The starting design was a 63-residue minibinder against adenylate kinase from Katanobacteria, and it lay mainly along two target helices, with its own third helix making most of the contacts. All structures and binding effects here were computed, and none were measured.

Target: MMNRKSFIIIMGPQGSGKSTQASLLADYIGYKFISSGKYLRKLEGEGDPIGVKLSEYWKDGGLVPDELINEIMFSLFEKDVSNGFVIDGFPRNHSQLKVFLSYLNVNDWVLRAVVYLYVSEEECLKRIESRSKIEMRLDESPDSVKKRLSLYHLETEPLIAEYNSRGILKKINAEQSIKNIQSDIHSALGI

Starting binder: MDFFDSLDEEEREALRSLLAELGVSVDLFEFMANGTGSDTYKRFFERILRKFAPRLRAARRRR

Here is the predicted structure of the unmutated complex.
């Protein structure tokens, strides 16, 4: 198929508002919004062979192999009728990124931009705590959030160097209102 | 995999060079080639082979 597909990555730490901004951007430019975490949990709930595998890895406290994550995401990108995607939560590490970029290359698909939502660690924790109290969520402990932020800084944040070297990184101050962040994203993408 | 077995050493080296440029390990390529993955990995494997064809021709000319 000669469909040239286009990708925008939204990245940032937990609490940066990346899913909100990814959804708003996708709606604005007519791209399909993909949350990798949400999609993987959807597959787990469907009970097909892939869903069973995901459940087994997660129940035993194991990590889902990068190859399986990549296979799942690539299958989604190929099967969806959309020619444009805004992605939240993938790729998460250098192994996933290397294979993803190769996959785009051999398919003549393009990574159009990476929108990096910057929020200080202190502000991220503050926002997450406030949401938990307001929404009565008890599953987001401070230790769990701190661990996720540490993993983000260790595995995902280093990817910005690769994106920057390719000239596609758009760093956005996410310590602003939703509207102001959205406006800055539009300006950075020339839309 | 049958495809690797059909290549001589110079052809294998050309394929390894392509894989390195793509950031694809030989282990991943062999996983894709064995057909144990999904149709998605099979198509990925086939696209890699399509990019390899010019190098295979060049390697044979150097003999």

Binder L22, L28, F44, R47 and K51 covered the stretch from target V99 to V106, while binder S38, T40, Y41 and R43 faced target E67 to E78. Every change below was made in the binder, on the best design so far, called the baseline.

The first mutant combined G37L, F44W and R47H, and its predicted binding was weaker than the baseline's. Loop residue G37 had no steady contact, but F44 had rested against target S102, Y103 and V106, and R47 against V106. The mutant had no reliable pose. Tryptophan may have been too bulky, though any of the changes could have been responsible.

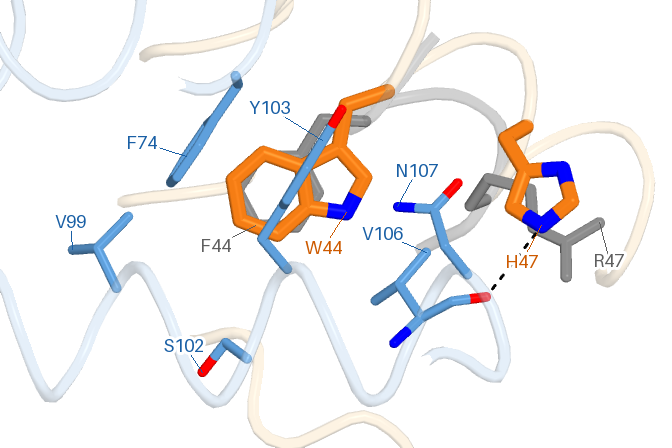
F44W and R47H near target S102, Y103 and V106, with old side chains gray, new ones orange and target residues blue. The close-ups each come from a single predicted structure, whose polar contacts are dashed; the text goes by what most predictions agree on, which may be fewer bonds.

Given L22S, R47V and K51T, the binder was expected to fall far short of the baseline. All three original residues had leaned on target V106, and K51 had hydrogen-bonded to target N105. No convincing placement emerged, perhaps because the shorter side chains left that valine uncovered.

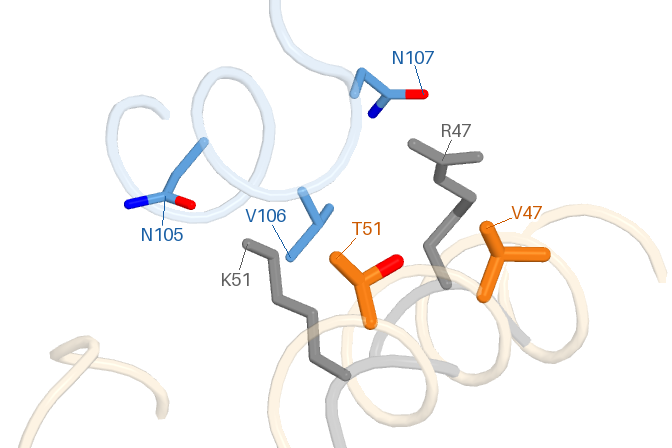
R47V and K51T, overlaid on the earlier pose, near target N105, V106 and N107.

Modelling L22I, L28E and R43H appeared to impair binding severely. L22 had touched target V106, L28 had packed against target V99, and R43 had formed a salt bridge with target E78. The pose became uncertain. Glutamate is a poor partner for valine, and histidine is shorter than arginine and mostly uncharged.

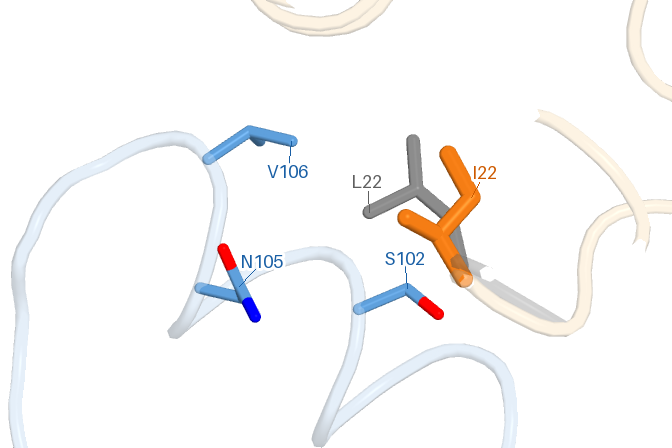
L22I, overlaid on the earlier pose, near target S102, N105 and V106.

For R47K, L49A and K51F, the predicted comparison with the baseline came out far worse, with no dependable pose. L49 had made no steady target contact, so alanine may have disturbed the binder's own packing. Phenylalanine also could not reproduce K51's hydrogen bond to target N105.

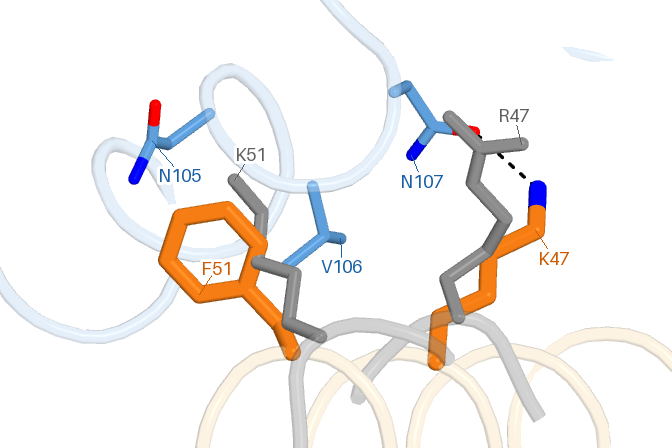
R47K and K51F near target N105, V106 and N107.

The L22M, G23Y and Y41Q mutant showed much poorer computed binding, and its position was unresolved. Besides altering L22 beside target V106, it put a large ring where loop residue G23 had grazed target K98 and S102. It also removed Y41, which had packed on target E71 and hydrogen-bonded to the backbone of target E67.

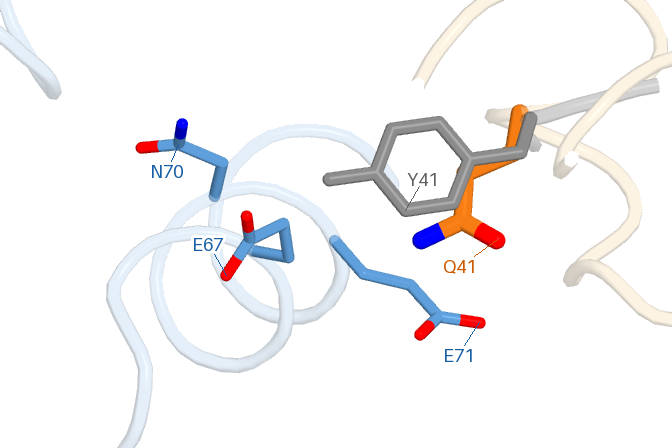
Y41Q, overlaid on the earlier pose, near target E67, N70 and E71.

With Y41F alone, the baseline was predicted to be the better binder by far. Phenylalanine kept the ring and lacked only the hydroxyl, yet no trustworthy pose remained. That suggested the hydrogen bond to target E67 helped anchor the starting design.

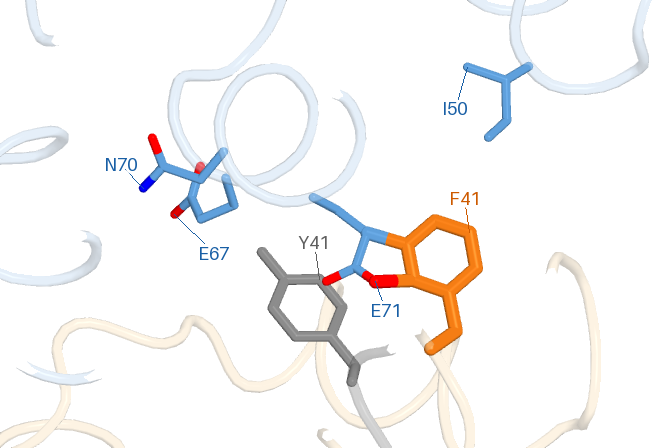
Y41F near target E67, N70 and E71.

Predicted binding strength for K51P was far below the baseline's, and the binder found no clear placement. Proline could not supply lysine's reach to target N105 and V106. It probably also distorted the third helix, so the result did not isolate those contacts.

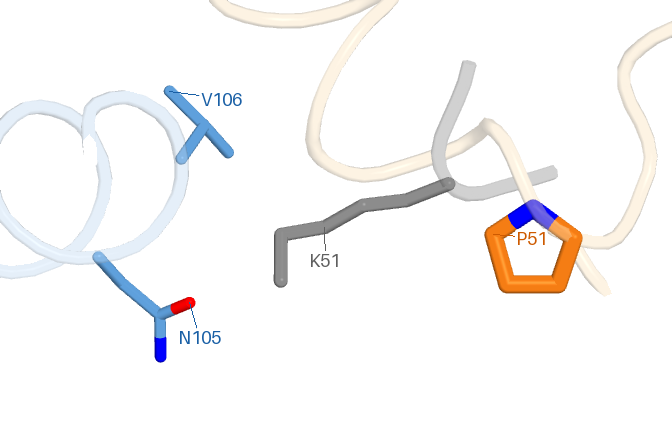
K51P, overlaid on the earlier pose, near target N105 and V106.

With S38F, Y41I and R47M, the mutant was expected to fall short of the baseline. Loop residue S38 had hydrogen-bonded to target E71, and Y41 to target E67. Neither nonpolar replacement could do that, which may explain the uncertain pose, although methionine also altered the side chain beside target V106.

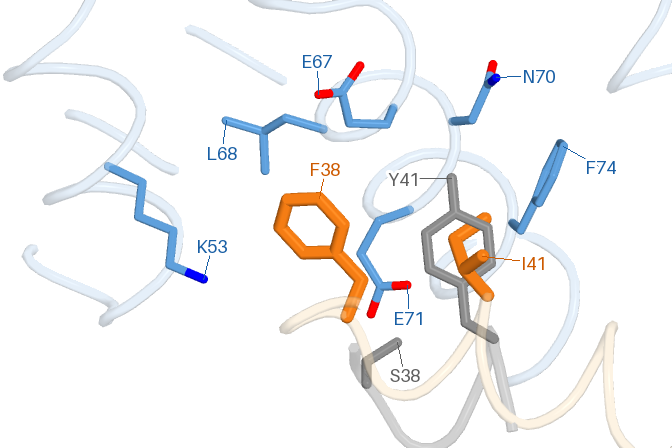
Y41I and S38F near target E67, N70, E71 and F74.

Y41Q on its own appeared to damage modelled binding badly and left no credible pose. Glutamine can donate a hydrogen bond but is shorter and has no ring. Together with Y41F, this implied that the site by target E67 and E71 favored both tyrosine's shape and its polar tip.

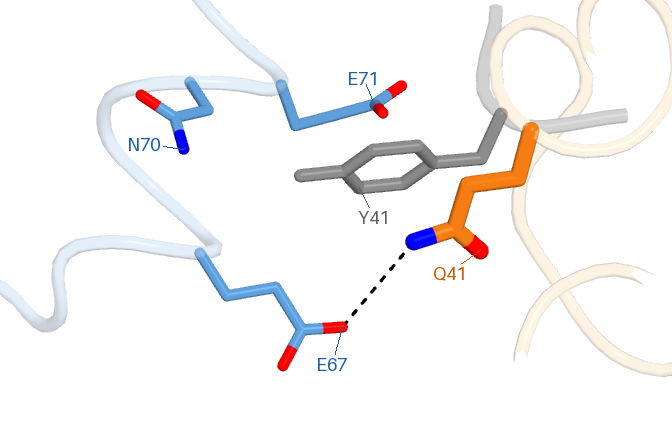
Y41Q near target E67, N70 and E71.

L22M, Y41D and R47E together were predicted to bind far worse than the baseline. L22 and R47 had flanked target V106, and no settled pose replaced that arrangement. Aspartate in place of Y41 likely added repulsion from target E67 and E71, as well as losing the ring.

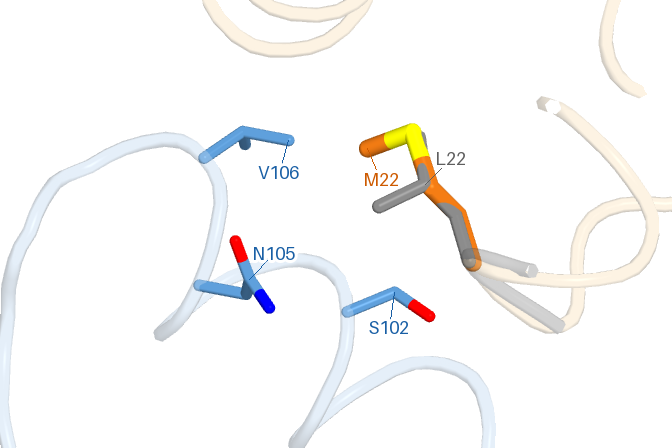
L22M, overlaid on the earlier pose, near target S102, N105 and V106.

The S38R, T40N and R47Y mutant showed much weaker computed binding and could not be placed reliably. S38 had bonded to target E71, T40 had packed against target F74 and S75, and R47 against target V106. Arginine might have paired with E71, but possibly lacked room, and asparagine offered F74 less nonpolar surface.

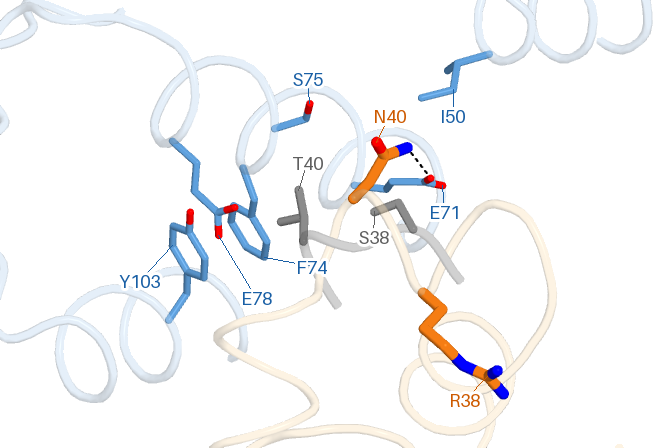
T40N and S38R near target E71, F74, S75 and E78.

Against S38N, Y41N and F44V, the baseline was predicted to remain much the stronger binder. The changes disturbed both the contacts at target E67 and E71 and the packing on target Y103. The pose was again doubtful, plausibly because asparagine and valine were too short to replace the rings.

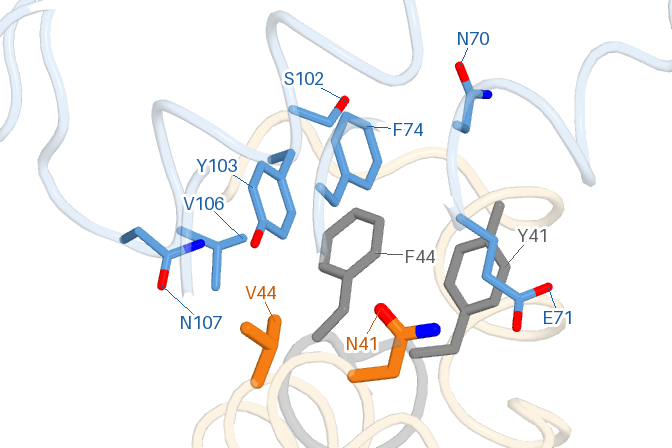
F44V and Y41N near target E71, F74, Y103 and V106.

Predicted binding for G35S, F44M and R47K was stronger than the baseline's, and this mutant became the new baseline. Position 35 stayed out of steady contact. M44 kept only target Y103 of phenylalanine's partners, while K47 stayed on target V106 and added packing and a hydrogen bond to target N107. Flexible methionine may have let the helix settle differently, but no change was isolated, and R47K had also appeared in a losing mutant.

Elsewhere, the backbone hydrogen bond from binder L22 moved from target S102 to N105, binder G23 bonded to S102, and binder F31 reached target E67. Binder S38 stopped packing on target E71, and Y41 lost its bond to E67, so that bond was not indispensable in every setting.

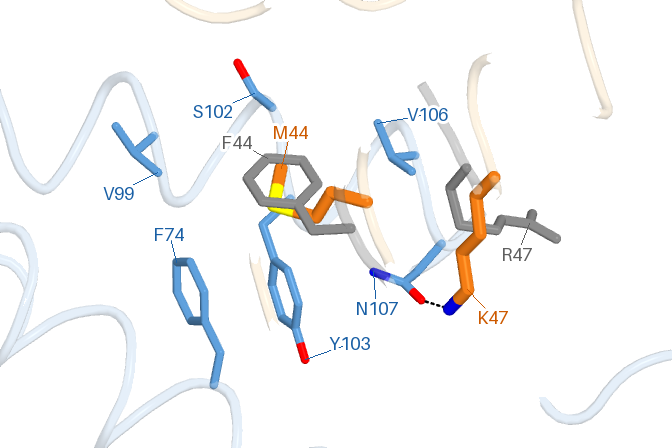
F44M and R47K near target S102, Y103, V106 and N107.

Given T40V alone, the binder was expected to surpass that baseline, and the change was kept. T40 had by then been hydrogen-bonding to target E71 and packing on target F74. Valine gave up those bonds and packed on target F74 and S75, while binder Y41 regained its bond to target E67. A methyl in place of the hydroxyl probably suited the neighboring aromatic ring better.

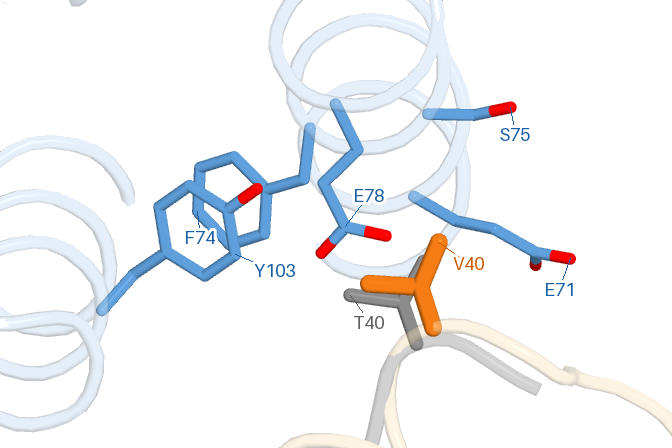
T40V near target E71, F74 and S75.

R16E, L28F and P54E appeared to enhance modelled binding, and all were carried forward. Positions 16 and 54 had no steady target contact before or after. F28 sat on target V99 as leucine had, binder M44 extended its packing to target S102 and V106, and binder G23 lost its bond to S102. The larger ring may have filled the interface better, though removing a helical proline could also have helped.

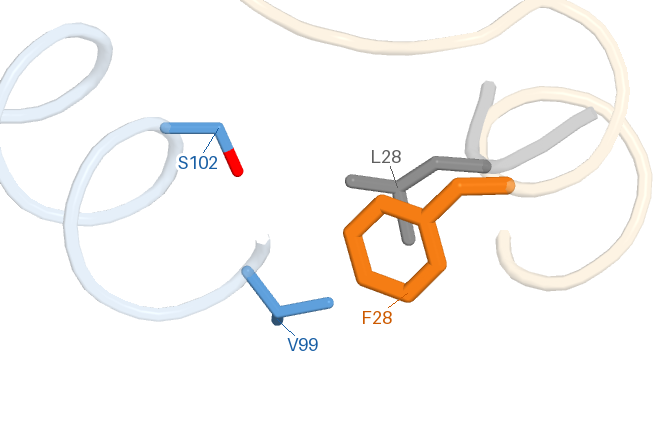
L28F near target V99 and S102.

For F3Y, F4M and E21D, predicted binding was about equivalent to the baseline's, so they were not kept. Positions 3 and 4, in the opening loop, stayed clear of steady contact, and either acid at position 21 only brushed target N105.

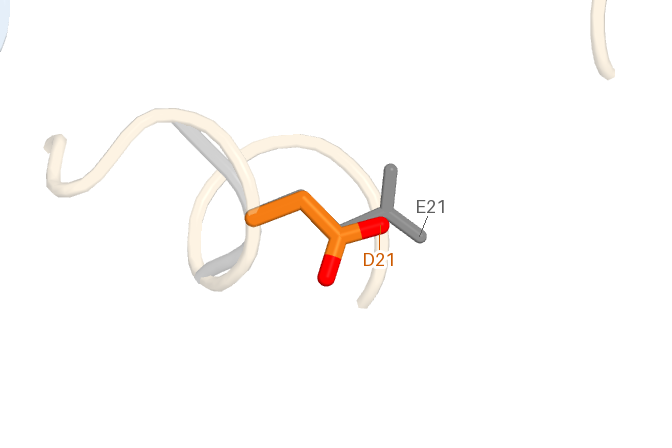
E21D, with no target residue close enough to draw.

The S6T, A14V and E21D mutant showed essentially unchanged computed binding, and the baseline stood. Positions 6 and 14 had no lasting target contact with either side chain, and D21 again stayed on the fringe of target N105.

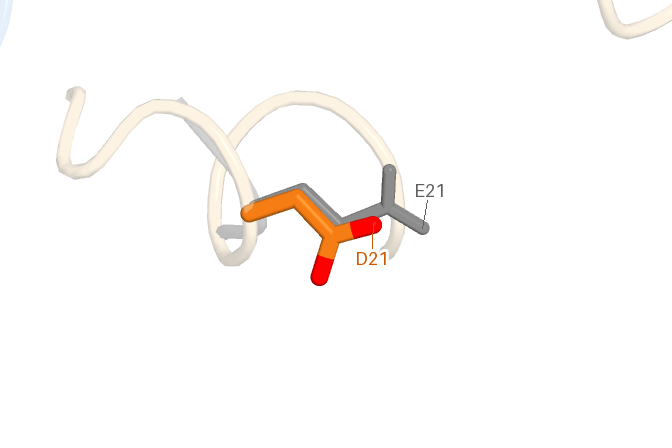
E21D, without any target residue near enough to show.

The best design overall carried R16E, L28F, G35S, T40V, F44M, R47K and P54E. It was predicted to bind far better than the start, with a well-defined interface in which binder I48 also packed on target V106 and binder K51 formed a salt bridge with target D108.

Final binder: MDFFDSLDEEEREALESLLAELGVSVDFFEFMANSTGSDVYKRMFEKILRKFAERLRAARRRR

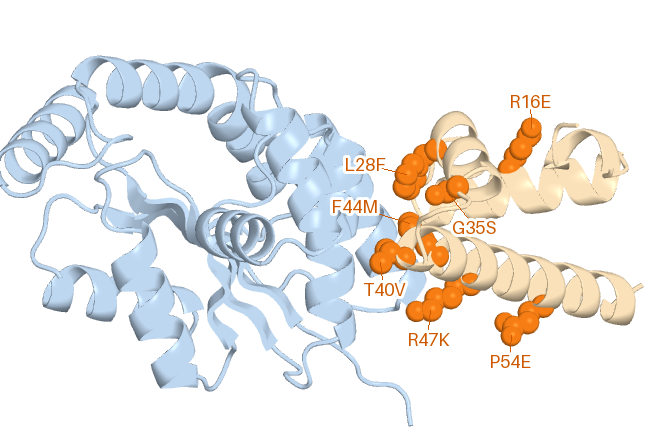
The whole final complex, target pale blue and binder pale orange, with side chains that differ from the start as orange spheres.

For this target, the predictions favored nonpolar cover over target V99, Y103 and V106, supplied by binder F28, M44, L22 and I48, with long lysines at 47 and 51 crossing V106 to reach target N107 and D108. On the other target helix, they favored a small nonpolar valine at binder position 40 against F74 and tyrosine at 41 by E67 and E71, with binder S38 bonding to E71 and R43 pairing with E78. They argued most clearly against replacing Y41 or putting proline at 51. Less certainly, since these changes came in combinations, they disfavored acids at binder positions 28, 41 and 47, bulk at 38, and shortened side chains around target V106.